The target is a DUF4926 domain-containing protein from Mycolicibacterium.

Target sequence: MKASVNDSVELVVDVPGETQPWQIPKGTRGVVVEVFQHPVEGYAVDVSLPDASSSTEFRYDNVMLEPDQFIVVRSA

Starting nanobody binder: QLQLVESGGGLVQAGGSMRLSCAASGSISNYIMGWHRQAPGKQRELVAAILTRSTFYDDSVKGRFTISRDNTKNTVYLQMNSLKVEDTAVYYCARFRGFSGDPDYWGQGTQVTVSS

A model of the two together, with the target as the first chain:
Amino acid sequence: MKASVNDSVELVVDVPGETQPWQIPKGTRGVVVEVFQHPVEGYAVDVSLPDASSSTEFRYDNVMLEPDQFIVVRSA
Amino acid sequence: QLQLVESGGGLVQAGGSMRLSCAASGSISNYIMGWHRQAPGKQRELVAAILTRSTFYDDSVKGRFTISRDNTKNTVYLQMNSLKVEDTAVYYCARFRGFSGDPDYWGQGTQVTVSS
């Protein structure tokens, strides 16, 4: 497996968001919350993005990534 | 509540081809989608799955079946080539729960019957 739960990761490509038709841009940082090997290798990653219109000034999403869509920036 | 509706099944001669479709009532873009099949008297088995680009195929269908998806149409496809009598089954579309690896939504199924 490329990453483990609680690792910090950075996207190396744009990915579509789950909750909105937004793109989650390359460079967005996130935390791995679940790891899958079957049926395909995948990673559920919690991301946060700046959003001045939000009450917290951030919007959040959870996206399913393949190994080649991110790099590990800090192992937990 | 997500609904999955399969179509495209029917009767086909061995060696023939058939394409199944699975229409989702909502977004599937961040989910693993799969096709399962169940032959009479057998357990339902995973045939193929797809995330964004990565795919899985059961050994019995590798090289003959192709899973694909079109997220703008919320649709998943199964192209079945070089069909064998052993491929006869009800084919179910499924969405996998992102955290458990088990499907959380199933279609009602479409019958595929391969005659010799």

All structures and outcomes here are computed predictions, and none has been measured.

## Trial 1: Phe56Tyr

Changing the binder's phenylalanine 56 to tyrosine leaves the predicted interface about as good as in the starting design, our first baseline. Either ring rests against the target's Pro39, and the added hydroxyl finds no partner. Phe56 stays.

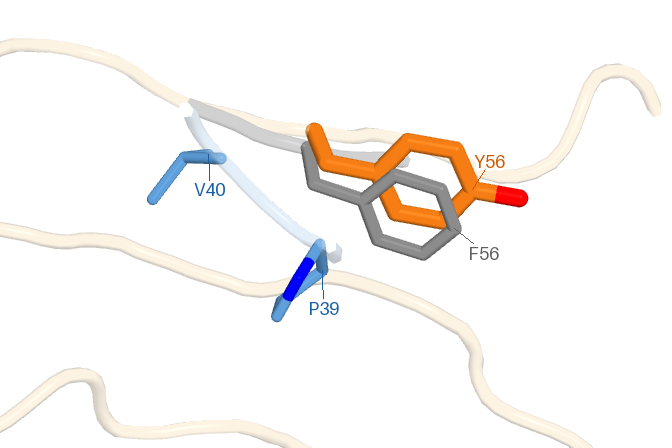
Phe56Tyr, with the old side chain in gray, the new one in orange, and target residues Pro39 and Val40 in blue. Dashes in these pictures mark polar contacts in a single prediction; some don't hold up in repeat predictions, and the text doesn't count them.

## Trial 2: Gly101Phe

Mutating glycine 101 to phenylalanine brings no real change in predicted affinity. This CDR3 glycine has no stable target contact, while the ring reaches the target's His38. That contact apparently adds little, so Gly101 stays.

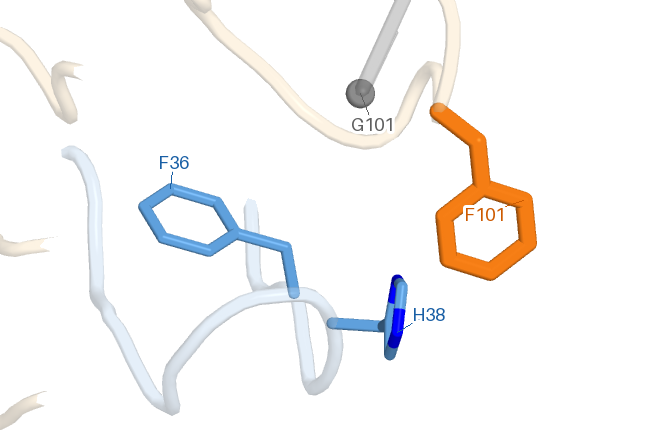
Gly101Phe beside target residues Phe36 and His38.

## Trial 3: Leu51Asp

If we change leucine 51 to aspartate, the nanobody is predicted to bind worse. The CDR2 leucine nestles against the target's Val40, Met64 and Glu66, whereas the mutant cannot be placed reliably. A negative charge probably sits badly among hydrophobic side chains and a glutamate. Leu51 stays.

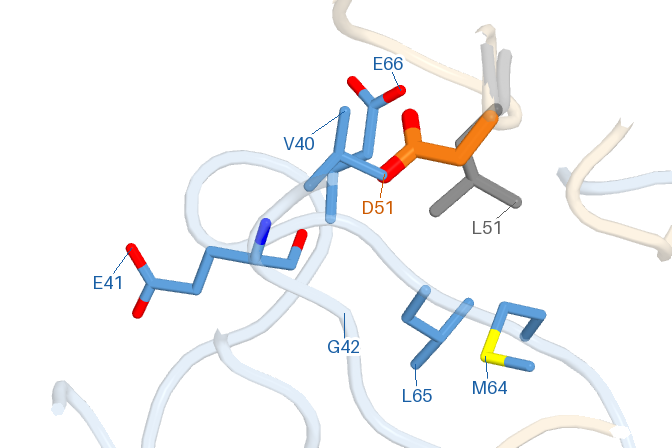
Leu51Asp overlaid on the earlier pose, near target residues Val40, Met64 and Glu66.

## Trial 4: Gly98Gln

The glycine 98 to glutamine mutant is predicted to grip about as tightly as the baseline. Glycine only grazes the target's Phe36 and Met64. The mutant's pose is uncertain, so contacts cannot explain the tie, and the baseline stands.

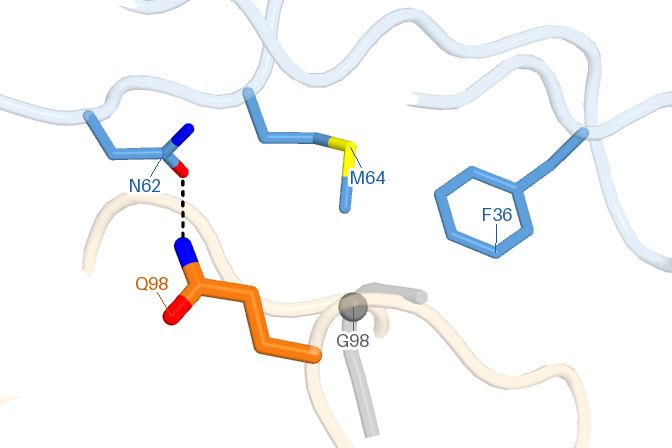
Gly98Gln with target residues Phe36, Asn62 and Met64.

## Trial 5: Phe99Lys

Here, switching phenylalanine 99 to lysine keeps predicted binding steady. The ring lies against the target's Glu34. Lysine could in principle pair with that acid, but no dependable pose supports the idea. Phe99 remains.

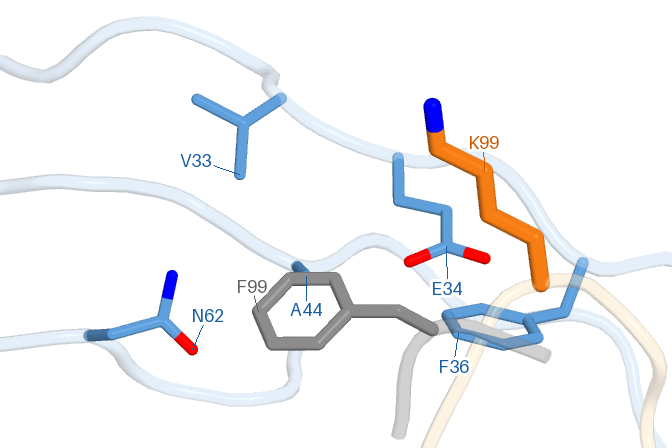
Phe99Lys overlaid on the earlier pose, near target residues Glu34 and Phe36.

## Trial 6: Ser100Ala

With serine 100 changed to alanine, the modelled interface is about on a par with the baseline. Serine has no lasting contact, while alanine brushes the target's Phe36, and the binder's Phe56 picks up the target's His38. These additions seem too minor to matter, and the mutation is dropped.

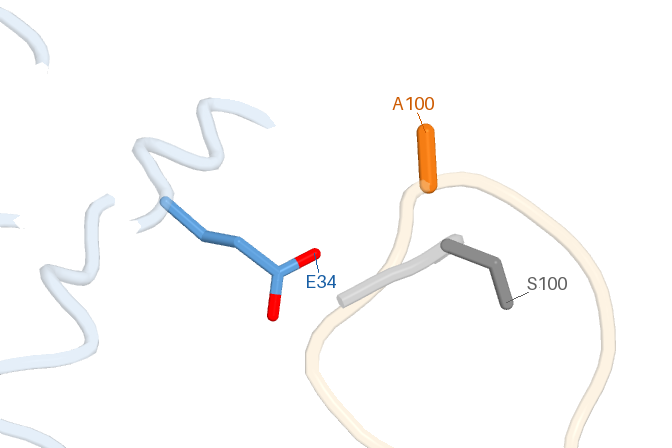
Ser100Ala with target residue Glu34.

## Trial 7: Phe56Trp

Mutating phenylalanine 56 to tryptophan hardly moves predicted affinity. The larger ring still leans on the target's Pro39. All three aromatics fare alike, suggesting that any of these rings covers the proline adequately. Phe56 stays.

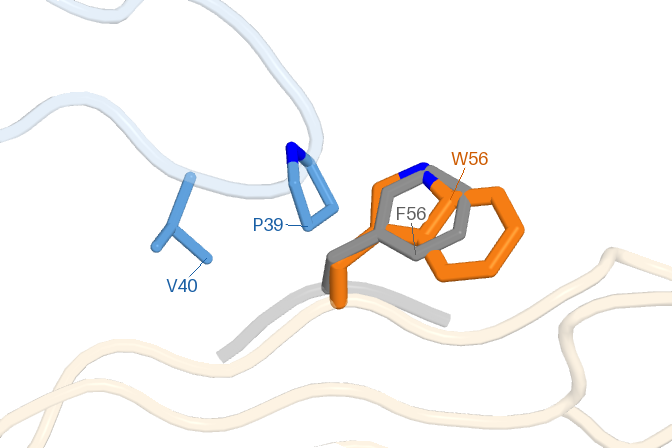
Phe56Trp beside target residues Pro39 and Val40.

## Trial 8: Thr55Ser

Given a threonine 55 to serine mutation, the nanobody is expected to bind no differently. Threonine only skims the target's Val40, so its methyl group may matter little, though the mutant's placement is unresolved. The baseline is unchanged.

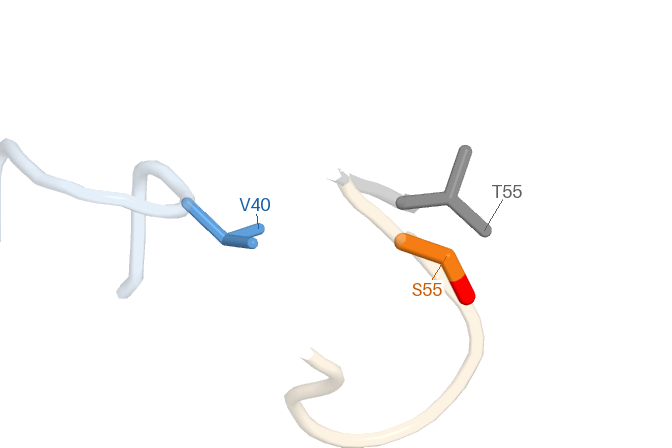
Thr55Ser near target residue Val40.

## Trial 9: Thr52Ile

The threonine 52 to isoleucine mutant is predicted to grip more tightly, and becomes the baseline. Isoleucine gives up threonine's side-chain hydrogen bond to the target's Glu66, but still packs against that residue and bonds to it through the binder's backbone.

Elsewhere, the binder's Asn30 gains hydrogen bonds to the target's backbone at Asn62 and Met64 and settles against Val63 between them, while the binder's Leu51 loses the target's Val40. The benefit may come from a small shift in how the whole nanobody sits.

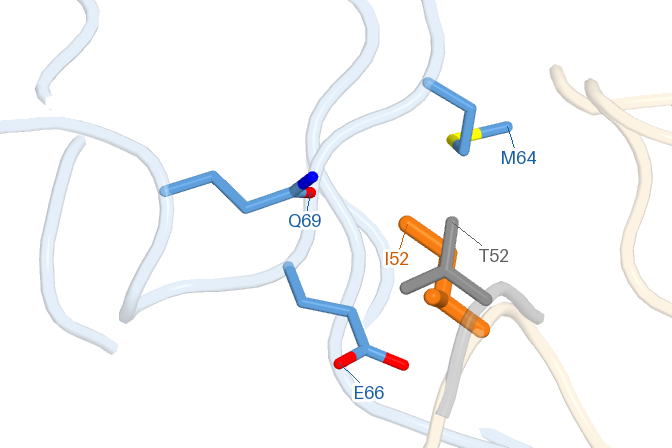
Thr52Ile with target residues Met64, Glu66 and Gln69.

## Trial 10: Arg53Ile

Changing arginine 53 to isoleucine lowers predicted binding. Arginine forms salt bridges with the target's Glu66 and Asp68, and its backbone also bonds to Glu66. The mutant has no trustworthy pose, but losing a positive charge beside this acidic patch is a plausible cause. Arg53 stays.

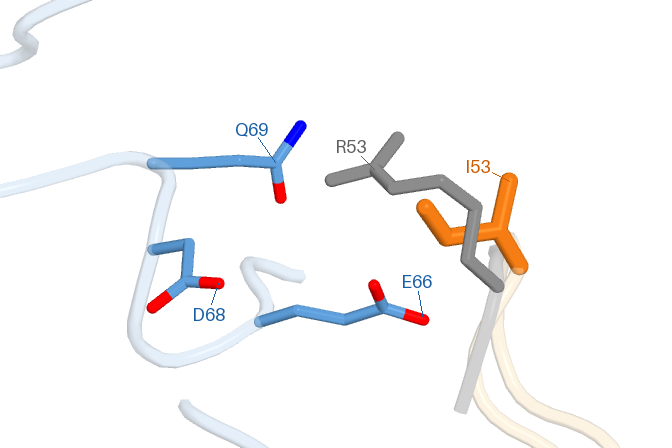
Arg53Ile with target residues Glu66, Asp68 and Gln69.

## Trial 11: Ser54Asn

Mutating serine 54 to asparagine gives a better predicted interface, and the mutation joins Ile52 in the baseline. Serine touches the target's Val40 and hydrogen-bonds to its Glu66 through both side chain and backbone. Asparagine keeps the backbone bond and lies against Glu66, while the binder's Asn30 loses its bond to the target's Asn62. The longer side chain may fit Glu66 more snugly, but the contacts do not clearly explain the gain.

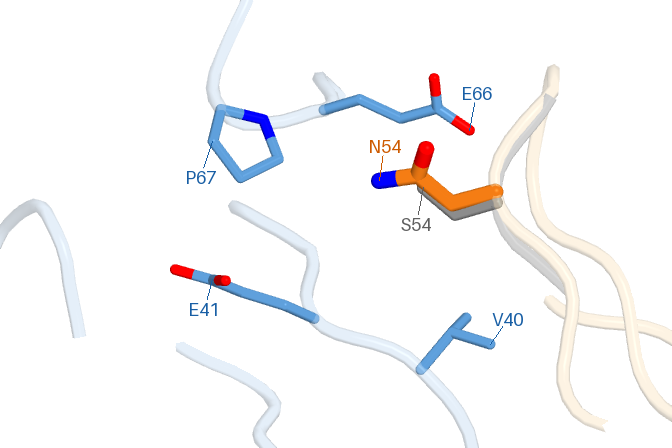
Ser54Asn among target residues Val40, Glu41, Glu66 and Pro67.

## Trial 12: Leu51Phe

Changing leucine 51 to phenylalanine brings a decline in predicted affinity. The ring keeps leucine's contacts with the target's Met64 and Glu66 and adds Leu65, and the binder's Phe99 gains packing too. In CDR1, however, Ser29 loses its hydrogen bond to the target's Glu18, and Asn30 loses its packing there and its bond to the target's Met64 backbone. The extra bulk may pry CDR1 away. Leu51 stays.

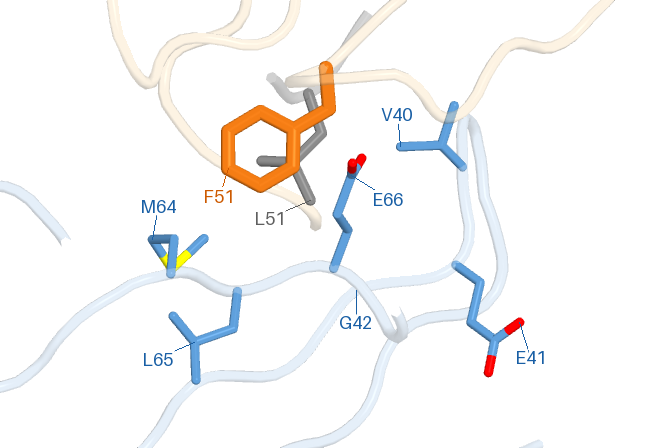
Leu51Phe with target residues Val40, Met64, Leu65 and Glu66.

## Trial 13: Gly101Asp

If we mutate glycine 101 to aspartate, binding is predicted to weaken. Both residues make only glancing contact with the target's His38, but the backbone of the binder's Phe99 loses its hydrogen bond to the target's Glu34. Since phenylalanine is tolerated here on an earlier baseline, negative charge near an acidic target seems a likelier problem than size. Gly101 remains.

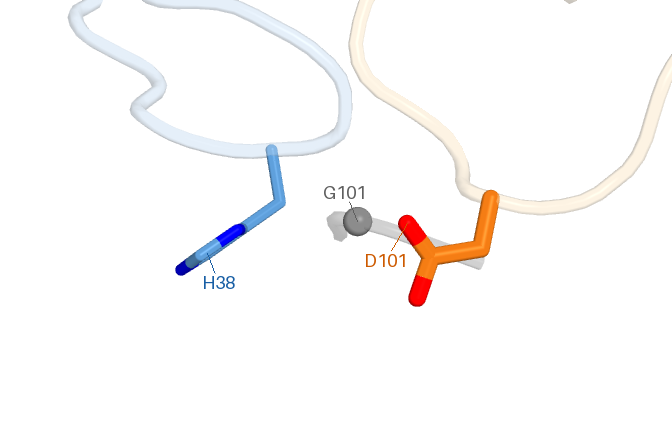
Gly101Asp beside target residue His38.

## Trial 14: Gly98Phe

The glycine 98 to phenylalanine mutant is expected to hold the target less tightly. Faint contacts with the target's Glu34 and Phe36 give way to equally faint ones with Asn62 and Met64, and the binder's Ser29, Asn30 and Phe99 all lose hydrogen bonds. A rigid ring may disturb the fit in a way that flexible glutamine avoids. Gly98 stays.

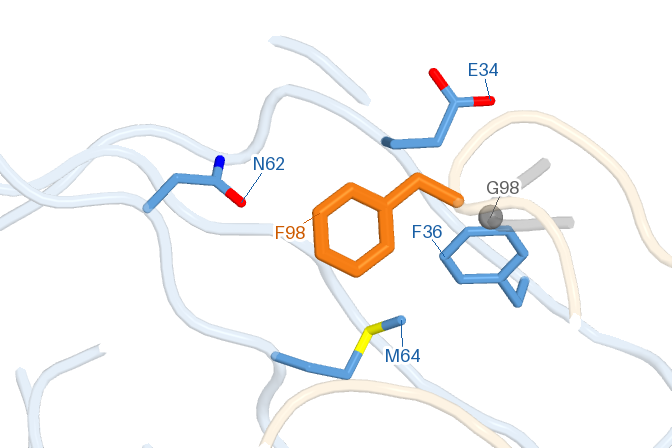
Gly98Phe among target residues Glu34, Phe36, Asn62 and Met64.

## Trial 15: Ile32Phe

Here, changing isoleucine 32 to phenylalanine raises predicted binding, and the mutation enters the baseline. The CDR1 ring retains isoleucine's contacts with the target's Pro39 and Val40 and extends to Phe36, probably covering this hydrophobic patch more fully.

Nearby, the binder's Ser29 now rests on the target's Pro16, and the binder's Asn30 bonds to that proline's backbone and to the target's Glu18. These gains apparently outweigh the hydrogen bonds lost from the binder's Ser29 and Phe99.

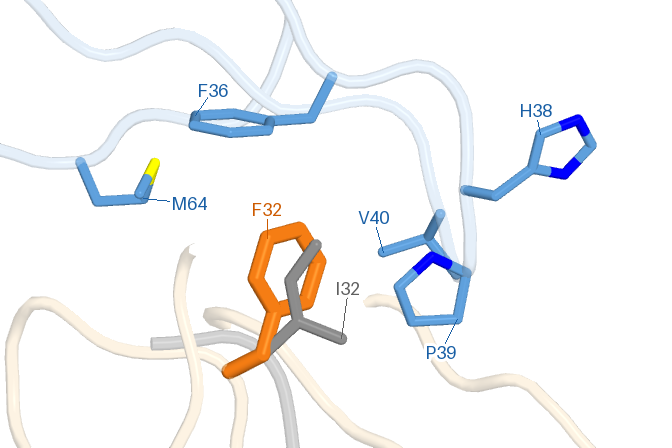
Ile32Phe with target residues Phe36, Pro39 and Val40.

## Trial 16: Tyr31Arg

Mutating tyrosine 31 to arginine makes the predicted interface far worse than the baseline's. Tyrosine both lies against the target's Glu18 and hydrogen-bonds to it, while the mutant finds no convincing pose. Opposite charge alone seems a poor substitute for a well-placed ring and hydroxyl. Tyr31 stays.

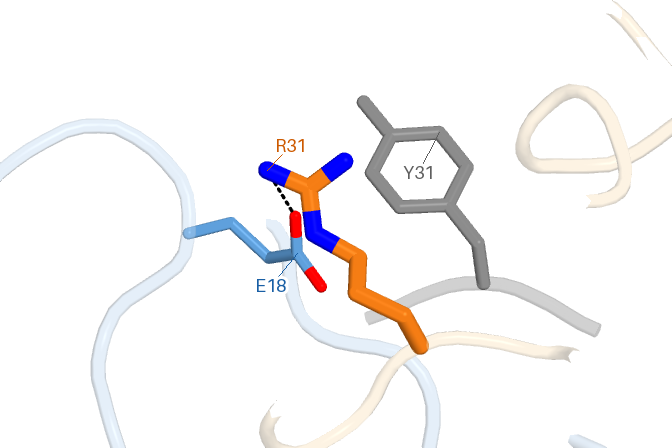
Tyr31Arg beside target residue Glu18.

## What this target wants

The best design combines threonine 52 to isoleucine, serine 54 to asparagine and isoleucine 32 to phenylalanine. It is predicted to bind far better than the starting nanobody, with a confidently modelled interface.

Final sequence: QLQLVESGGGLVQAGGSMRLSCAASGSISNYFMGWHRQAPGKQRELVAAILIRNTFYDDSVKGRFTISRDNTKNTVYLQMNSLKVEDTAVYYCARFRGFSGDPDYWGQGTQVTVSS

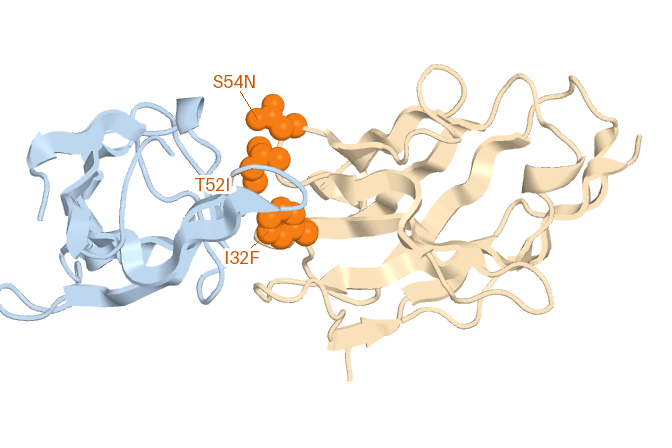
The final complex, with the target in pale blue, the binder in pale orange and the mutated side chains as orange spheres.

In CDR1, the predictions favor phenylalanine at 32 to cover the target's Phe36, Pro39 and Val40, and tyrosine at 31 to meet its Glu18. The binder's Asn30 supplies hydrogen bonds to the target's backbone, though no trial tests it directly.

In CDR2, they favor a medium-sized hydrophobic leucine at 51, then isoleucine, arginine and asparagine at 52 to 54, whose backbone holds the target's Glu66. Arg53 seems to suit this acidic region, although its salt bridges are absent from the final model. At 56, any of the aromatics tried serves against the target's Pro39.

No CDR3 mutation tried improves predicted binding. The predictions argue against aspartate at binder positions 51 or 101, phenylalanine at 51 or 98, isoleucine at 53 and, above all, arginine in place of Tyr31.